Reading a nanobody interface on a Cof subfamily hydrolase

The target is a Cof subfamily protein from Eubacteriales, a member of the haloacid dehalogenase superfamily. The binder is a nanobody, and both chains are numbered sequentially.

Target sequence: MSVKLMALDVDGTLTDEEGKISPENANAVRAAAAGGVQVVLATGRPLQGVEAICSELGITGPLILVNGSLIVSGGEVWAETCLSAKDLQTVYRQGAAVGNISVMAFQPDIIRLWIPEDMDKQWISDVMDSFQLFKRAEVPTFQDLPLEQVNKVMLVGSEQSISRVFQTWPEEISHLATGRSYPYVGEINPPEANKGAALAYVCERLGLRAEEVLAMGDGETDLPMLEFAGSSVFIPRGCKVPEMPGRFAVVPKEECDRGVAWGAGRYLSIL

Starting nanobody: DVQLVESGGGLVQPGGSLRLSCAASESISSKYPLAWYRQGPGEQRELVAVIFSRGSTYYADSVKGRFTISRDNAKNMVYLLMSNLRPEDTAVYYCNRENHGPWGQGTQVTVSS

Here is the predicted structure of the unmutated complex.
């Protein structure tokens, strides 16, 4: 069965630890696309976070964004999972009530953010820039944050403030997926956000079967798509290799910075 | 591929000061944040301080006001100036690109009378 779609995680998979795409990975992506393989990014990043990569590498197909909460292709939203207005109101109130928390609502094209008056706006700007989240607009109060088309909420504040948000997390939003990517960053996602489910949706829409898919990733959020795909490559960036014997090809440690090229060479006949 | 090497640890009395250094194998320009972590005996590694690409800083509550992170891009160095050291600051200190890649050997700081 020939591979017709290559699904790639971005951070730590397509990019190295510095956010750079090795020449080998770039060449492999371009060669796959030139050979008629559909290249699909599957990432926690929003659209703005991948636009430069797509332009550089000539990636024009569907994108799985925000860990599966948003799927876009050709400028159109194919599928979207949003936090409900009721849940958003509770999340925003929780952030405001704790204090010293900036709240960011991720919409498909722009991030709307609220920064409490006593927080350092330059620090918030630096944090958001470090994640390459440049398309954003500040709102005057947390009540002005959007209640529609919000796929993710990000909280930025002191370690203590973020801890207090989750220590006092209201019961009515206990169903939301929460995470803490840094001591000063909290993330809130719809509970159904899933890269595997999103990849299955893309494949169904394109008329492709799992056996025609090569998926590559380096982290736990990638496992659902690695399990879905007929061929799967895991890039061990210091994470323990998942306990799924024979399911994944594992990139040798010395090849991790060119792991996409390694995996493409193993499974794509055109390379 | 940036390699980061820690140095400057040692034995110091309570209330003393140390400056830790982190040398990069290539330019550490303003592209990404750099951080110091520490790990005490039997403890998990914890974030101590971050310096962001445009110079903003973050400090863990336990060290705020006592530690200062800085960098010298011309020398490819990141520093952690530790003041008013306490026995609780005893740990191996690591420099990293905010939880990226393999951890180095670290540098031991021991605060003891």
């Amino acid at each position: 069965m020939s591979v017709k779609l290559m699904a790639l995680d971005v951070d730590g998979t397509l990019t190295d630890e510095e956010g750079k795409i090795s020449p080998e990975n770039a060449n492999a992506v371009r060669a796959a696309a030139a050979g008629g393989v559909q290249v699909v990014l599957a990432t926690g990043r929003p659209l703005q976070g991948v636009e430069a990569i797509c332009s550089e590498l000539g990636i024009t197909g569907p994108l799985i964004l925000v860990n599966g909460s948003l799927i876009v292709s050709g400028g159109e939203v194919w599928a979207e999972t949003c936090l409900s207005a009721k849940d958003l109101q509770t999340v925003y109130r929780q952030g405001a009530a704790v204090g010293n928390i900036s709240v960011m609502a991720f919409q498909p094209d722009i991030i709307r953010l609220w920064i409490p008056e006593d927080m350092d706006k330059q620090w918030i700007s630096d944090v958001m820039d470090s994640f390459q989240l440049f398309k954003r607009a500040e709102v005057p109060t947390f009540q002005d944050l959007p209640l529609e088309q919000v796929n993710k909420v990000m909280l930025v504040g002191s370690e203590q403030s973020i801890s207090r948000v989750f220590q006092t997390w209201p019961e009515e939003i206990s169903h939301l997926a929460t995470g803490r990517s840094y001591p000063y960053v909290g993330e809130i996602n719809p509970p159904e956000a899933n890269k595997g489910a999103a990849l299955a949706y893309v494949c169904e829409r394109l008329g492709l079967r799992a056996e025609e898919v090569l998926a590559m990733g380096d982290g736990e959020t990638d496992l659902p798509m690695l399990e879905f795909a007929g061929s799967s490559v895991f890039i061990p960036r210091g994470c323990k290799v998942p306990e799924m014997p024979g399911r994944f090809a594992v990139v040798p440690k010395e090849e991790c910075d060119r792991g996409v090229a390694w995996g493409a060479g193993r499974y794509l006949s055109i390379l | 591929d940036v390699q980061l090497v820690e140095s400057g640890g040692g034995l110091v009395q309570p209330g003393g000061s140390l400056r830790l250094s982190c040398a990069a194998s290539e330019s550490i320009s303003s592209k990404y944040p750099l951080a110091w972590y520490r790990q005490g005996p039997g403890e998990q590694r914890e974030l101590v301080a971050v310096i962001f690409s445009r110079g903003s800083t973050y400090y863990a509550d336990s060290v705020k006001g006592r530690f200062t992170i800085s960098r010298d891009n011309a020398k490819n160095m990141v520093y952690l100036l530790m003041s008013n050291l306490r026995p609780e600051d005893t740990a191996v200190y690591y420099c990293n690109r905010e939880n990226h890649g393999p951890w180095g050997q670290g540098t031991q700081v021991t605060v003891s009378s």

The target's site includes a helix bearing W123, D126, V127, D129 and S130, an acidic loop with D16, E17 and E18, and a ring-rich patch of Y182, P183 and Y184. The binder's CDR2 loop lies along the helix, while CDR3 reaches the acidic loop and the tyrosines.

All structures and effects here come from computation, not experiment. Each mutant is built on, and compared with, the best design so far, called the incumbent. Replacements are always in the binder.

Q: Can you tell whether N to K at position 99 damages the interface?

A: No, predicted binding benefits. In CDR3, N99 has no steady contact, whereas the longer lysine hydrogen bonds to the backbone of target S181. Its positive charge may also suit this acidic site, although binder R97 loses its salt bridge to E17. This mutant becomes the incumbent.

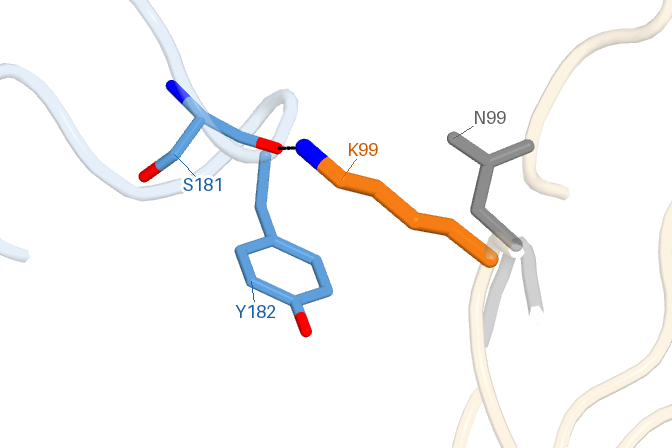
N to K at position 99 near target S181 and Y182, with the old side chain gray, the new one orange and target residues blue. Only one of the repeated predictions is pictured each time, with dashes for its possible hydrogen bonds; only those that persist from model to model count as bonds in the text.

Q: In the model, does F to W at position 52 tighten or loosen the complex?

A: It loosens the modelled complex. F52, in CDR2, rests against target W123, D126, V127, S130 and Y184. Tryptophan keeps all but S130. Elsewhere, binder R54 gains a hydrogen bond to S125, but contacts with target E18 and Q160 disappear. The larger ring may shift the binder's seating, and F52 stays.

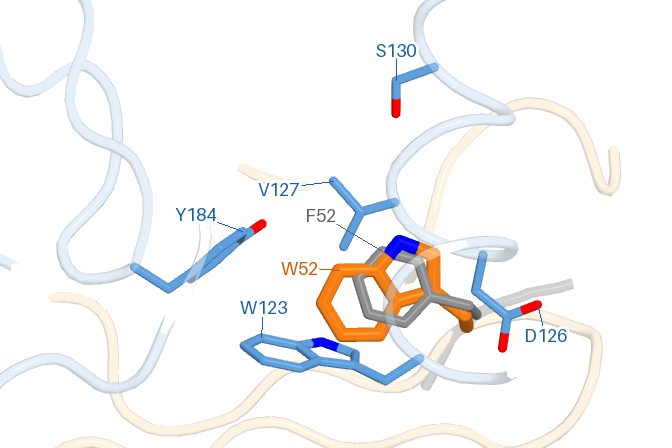
F to W at position 52, with target W123, D126, V127, S130 and Y184.

Q: With P to T at position 33 and F to P at position 52, is predicted binding stronger or weaker?

A: Much weaker, and the model finds no reliable placement for the binder. In the incumbent, P33 of CDR1 touches target S130. Proline at 52 removes a well-packed ring and constrains the backbone, a plausible cause, but the two effects cannot be separated.

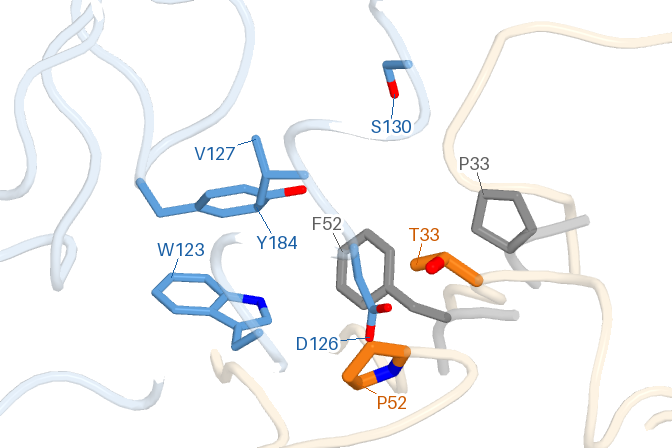
The replacements at positions 33 and 52, with target W123, V127, S130 and Y184.

Q: Does E to I at position 98 harm the interface?

A: No, predicted binding holds about level. E98, in CDR3, only grazes target E17 and Y182. Isoleucine packs against Y182, but that brings no clear gain, so the incumbent stands.

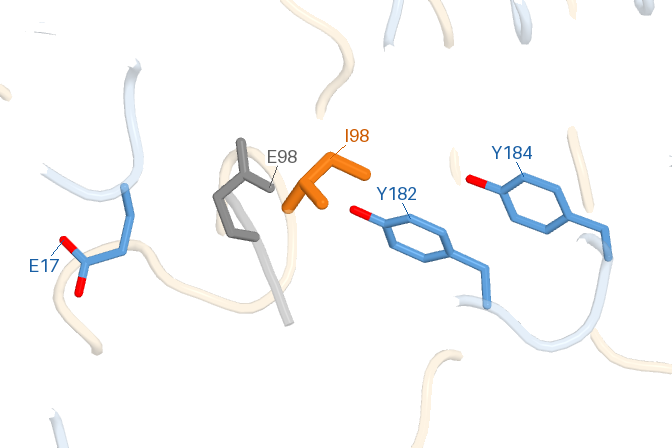
E to I at position 98, with target E17, Y182 and Y184.

Q: Does S to N at position 56 make the modelled complex tighter or looser?

A: Far looser, with no dependable docking predicted. S56, in CDR2, nestles against target W123 and D126, hydrogen bonding to D126 through both backbone and side chain. Asparagine is also polar, but is probably too big for this arrangement.

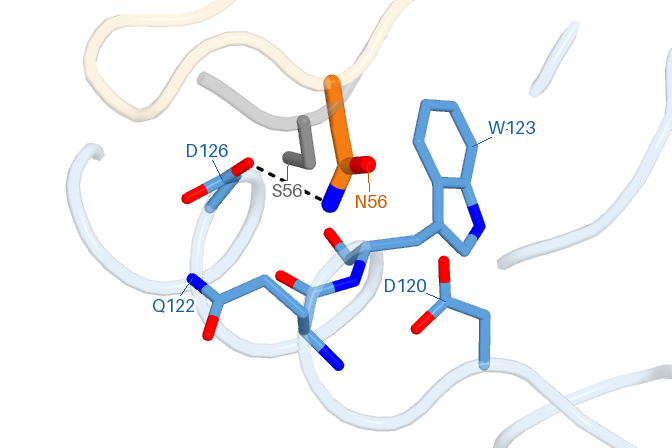
S to N at position 56, with target Q122, W123 and D126.

Q: Which word fits predicted binding after S to R at position 56 and T to D at position 57: stronger or weaker?

A: Weaker by a wide margin, with no trustworthy placement. The serine's hydroxyl is gone, and a charge replaces T57, which only brushes target W123. This pair alone cannot show which matters.

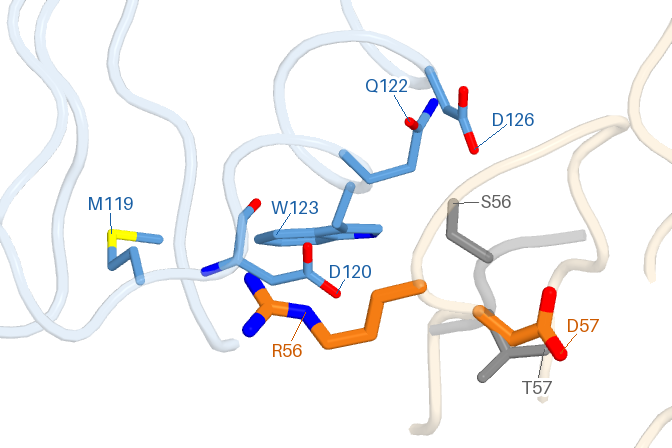
The replacements at positions 56 and 57, laid onto the incumbent's pose near target W123 and D126.

Q: Would F to I at position 52 together with Y to N at position 58 damage the interface?

A: Yes, predicted binding suffers badly, and the binder's position becomes uncertain. Both original CDR2 rings lean on target Y184. The smaller side chains probably cover that surface poorly, though neither can be blamed alone.

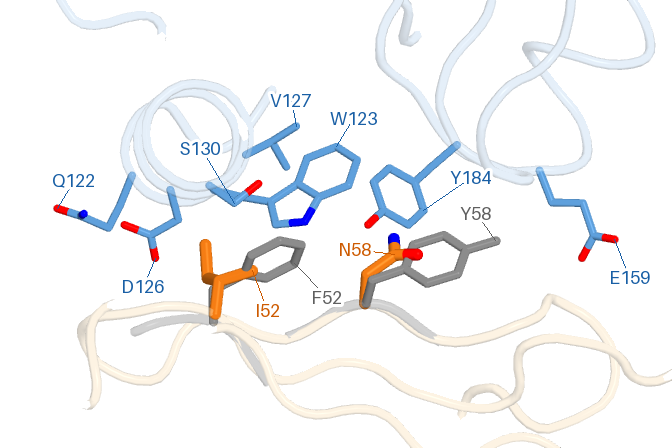
The replacements at positions 52 and 58, laid onto the incumbent's pose near target W123, V127 and Y184.

Q: Does S to R at position 56, by itself, tighten or loosen the modelled complex?

A: It loosens it greatly, leaving no convincing pose. This replacement is therefore enough to cause such a loss without D57. Arginine could in principle pair with target D126, but apparently lacks room where serine fits.

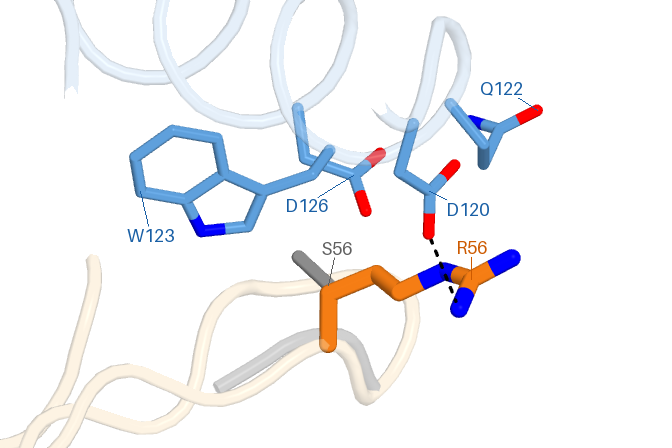
S to R at position 56, with target Q122, W123 and D126.

Q: Pick the word for predicted binding with E to L at position 98: stronger or weaker?

A: Stronger. Leucine turns a glancing contact into packing on target Y182 and removes a negative charge near E17. Isoleucine does both too, so the contacts do not explain the difference; leucine's branching may simply fit better. The new incumbent carries L98 and K99.

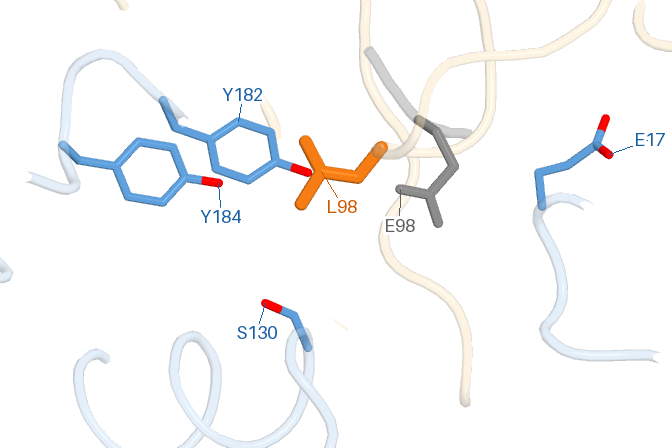
E to L at position 98, with target E17, S130, Y182 and Y184.

Q: Can you tell whether Y to E at position 58 hurts the interface?

A: Yes, predicted binding falls sharply. In this incumbent, Y58 hydrogen bonds to target E159 and lies against P183 and Y184. Glutamate touches W123 and Y184 but loses the other two partners, and binder T57 loses its backbone hydrogen bond to W123. An acid probably sits poorly among rings and near E159.

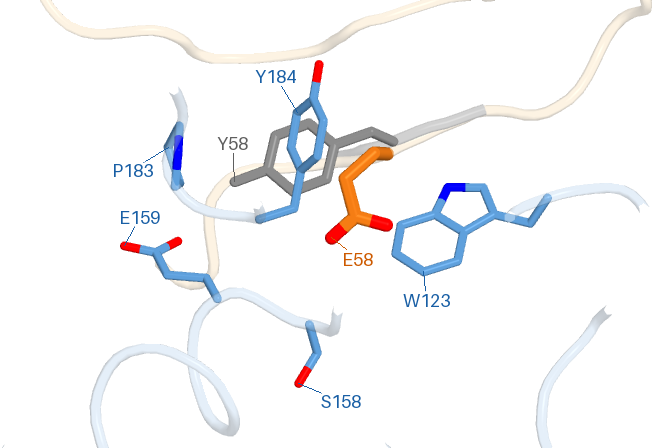
Y to E at position 58, with target W123, E159, P183 and Y184.

Q: In the model, do K to Y at position 99 and P to L at position 102 tighten or loosen the complex?

A: They loosen it greatly. K99 now lightly touches target D11, E17 and Y182, and P102 skims E17. Y99 packs on S130 and Y182 and hydrogen bonds to S130, while L102 finds no steady partner. Binder L98 gains a backbone hydrogen bond to Y182, and D61 loses its bond to Q160. Losing the charge or the proline's rigidity may outweigh the new contacts.

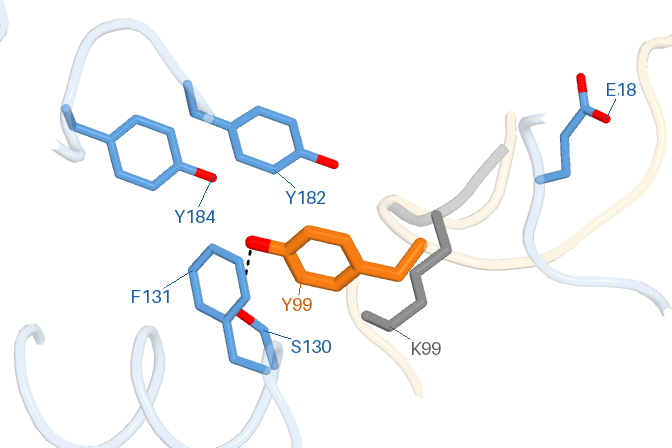
K to Y at position 99 near target S130, F131 and Y182, with the old binder laid onto the new pose.

Q: Is predicted binding stronger or weaker with S to G at position 56?

A: Weaker, though less drastically than with asparagine or arginine. Glycine keeps the backbone hydrogen bond to target D126 but loses the side-chain bond and the packing, and binder R54 lets go of S125. Small size seems to preserve the pose, with serine's hydroxyl adding grip.

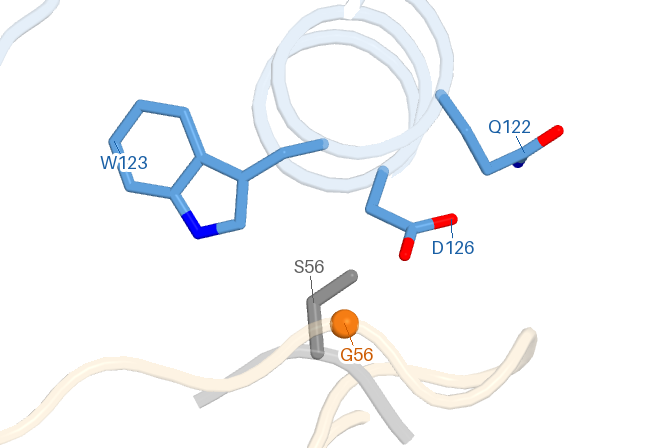
S to G at position 56, with target Q122, W123 and D126.

Q: Do P to S at position 33 and Y to R at position 58 damage the interface?

A: Yes, predicted binding suffers severely, with no reliable docking. P33 makes only faint contact with target S130, so losing the ring against P183 and Y184 is the likelier cause, though it is not isolated here.

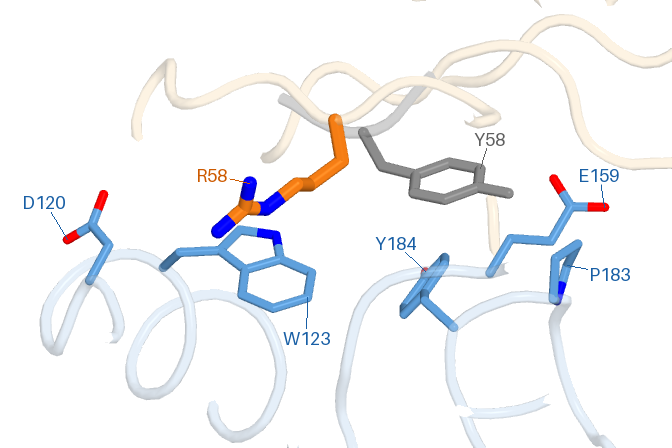
Y to R at position 58, with target W123, E159, P183 and Y184.

Q: With S to F at position 56 and K to Y at position 99, does the modelled complex tighten or loosen?

A: It loosens greatly, and no credible placement emerges. Phenylalanine probably crowds target W123 and D126, as other large residues at 56 seem to, but losing the lysine near the acidic loop may contribute.

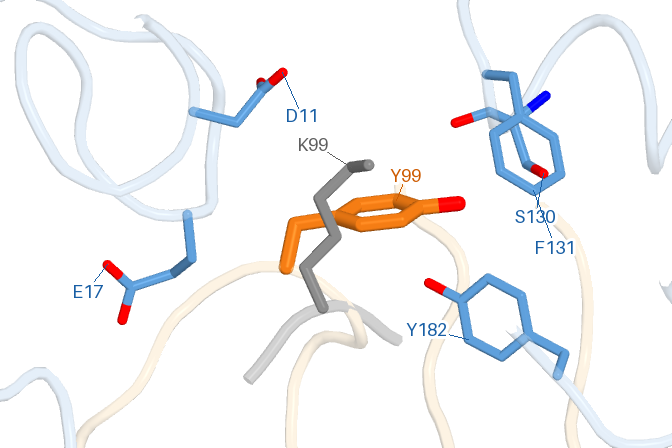
K to Y at position 99, laid onto the incumbent's pose near target D11, E17 and Y182.

Q: Stronger or weaker: what is predicted for R to W at position 54 with Y to F at position 58?

A: Much weaker, with the binder's placement unresolved. R54, in CDR2, forms salt bridges with target D126 and D129 and hydrogen bonds to S125. Tryptophan cannot make those bridges, while F58 gives up only a hydroxyl, so suspicion falls on position 54.

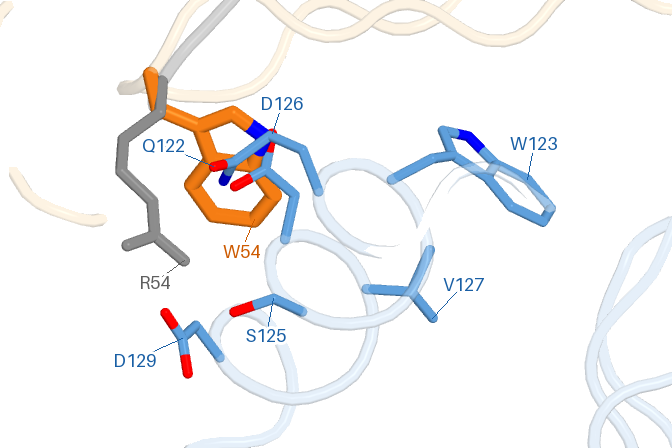
R to W at position 54, laid onto the incumbent's pose near target S125, D126 and D129.

Q: Would Y to R at position 32 with Y to F at position 58 damage the interface?

A: No, predicted binding benefits. In CDR1, Y32 hardly reaches target E18, whereas arginine packs against it, forms a salt bridge and hydrogen bonds to its backbone. F58 loses the hydrogen bond to E159 but packs on E159, P183 and Y184, and binder L98 gains a backbone hydrogen bond to Y182. Neither replacement earns sole credit, but F58 is evidently tolerated here, which further implicates W54 in the previous mutant. Both are kept.

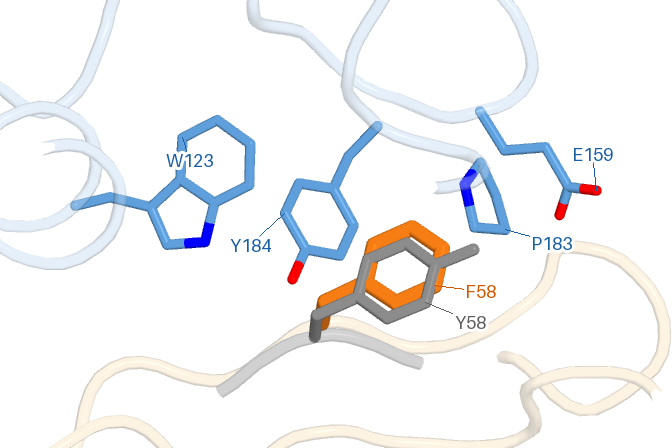
Y to F at position 58, with target W123, E159, P183 and Y184.

This mutant is the overall best, carrying R32, F58, L98 and K99. It is predicted to bind far better than the start, with a confidently modelled interface.

Final nanobody: DVQLVESGGGLVQPGGSLRLSCAASESISSKRPLAWYRQGPGEQRELVAVIFSRGSTFYADSVKGRFTISRDNAKNMVYLLMSNLRPEDTAVYYCNRLKHGPWGQGTQVTVSS

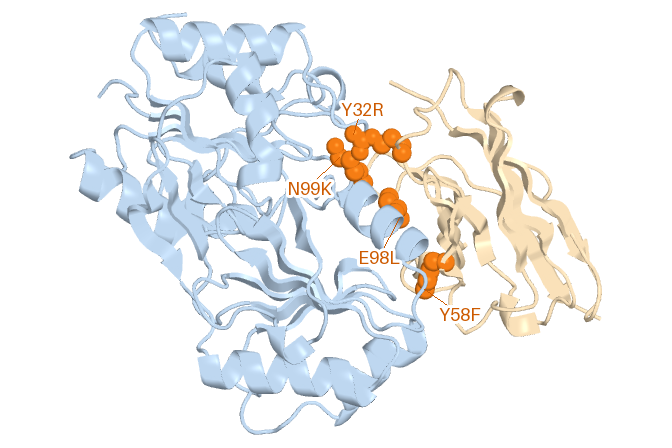
The final complex, with the target pale blue, the binder pale orange and side chains that differ from the start as orange spheres.

For this target, the predictions favor a closely fitted CDR2: phenylalanine at 52 between the target's helix and Y184, arginine at 54 facing D126 and D129, serine at 56 bonded to D126, and an aromatic ring at 58 against P183 and Y184. They also favor leucine at 98 on Y182, and positive side chains at 32, 97 and 99 toward the target's acidic D11, E17 and E18. They argue against enlarging 52, swapping serine 56 for anything bulkier or for glycine, and putting an acid at 58. Less certainly, since these replacements appear only in pairs, they discourage removing the rings at 52 and 58 or trading the charges at 54 and 99 for aromatic bulk.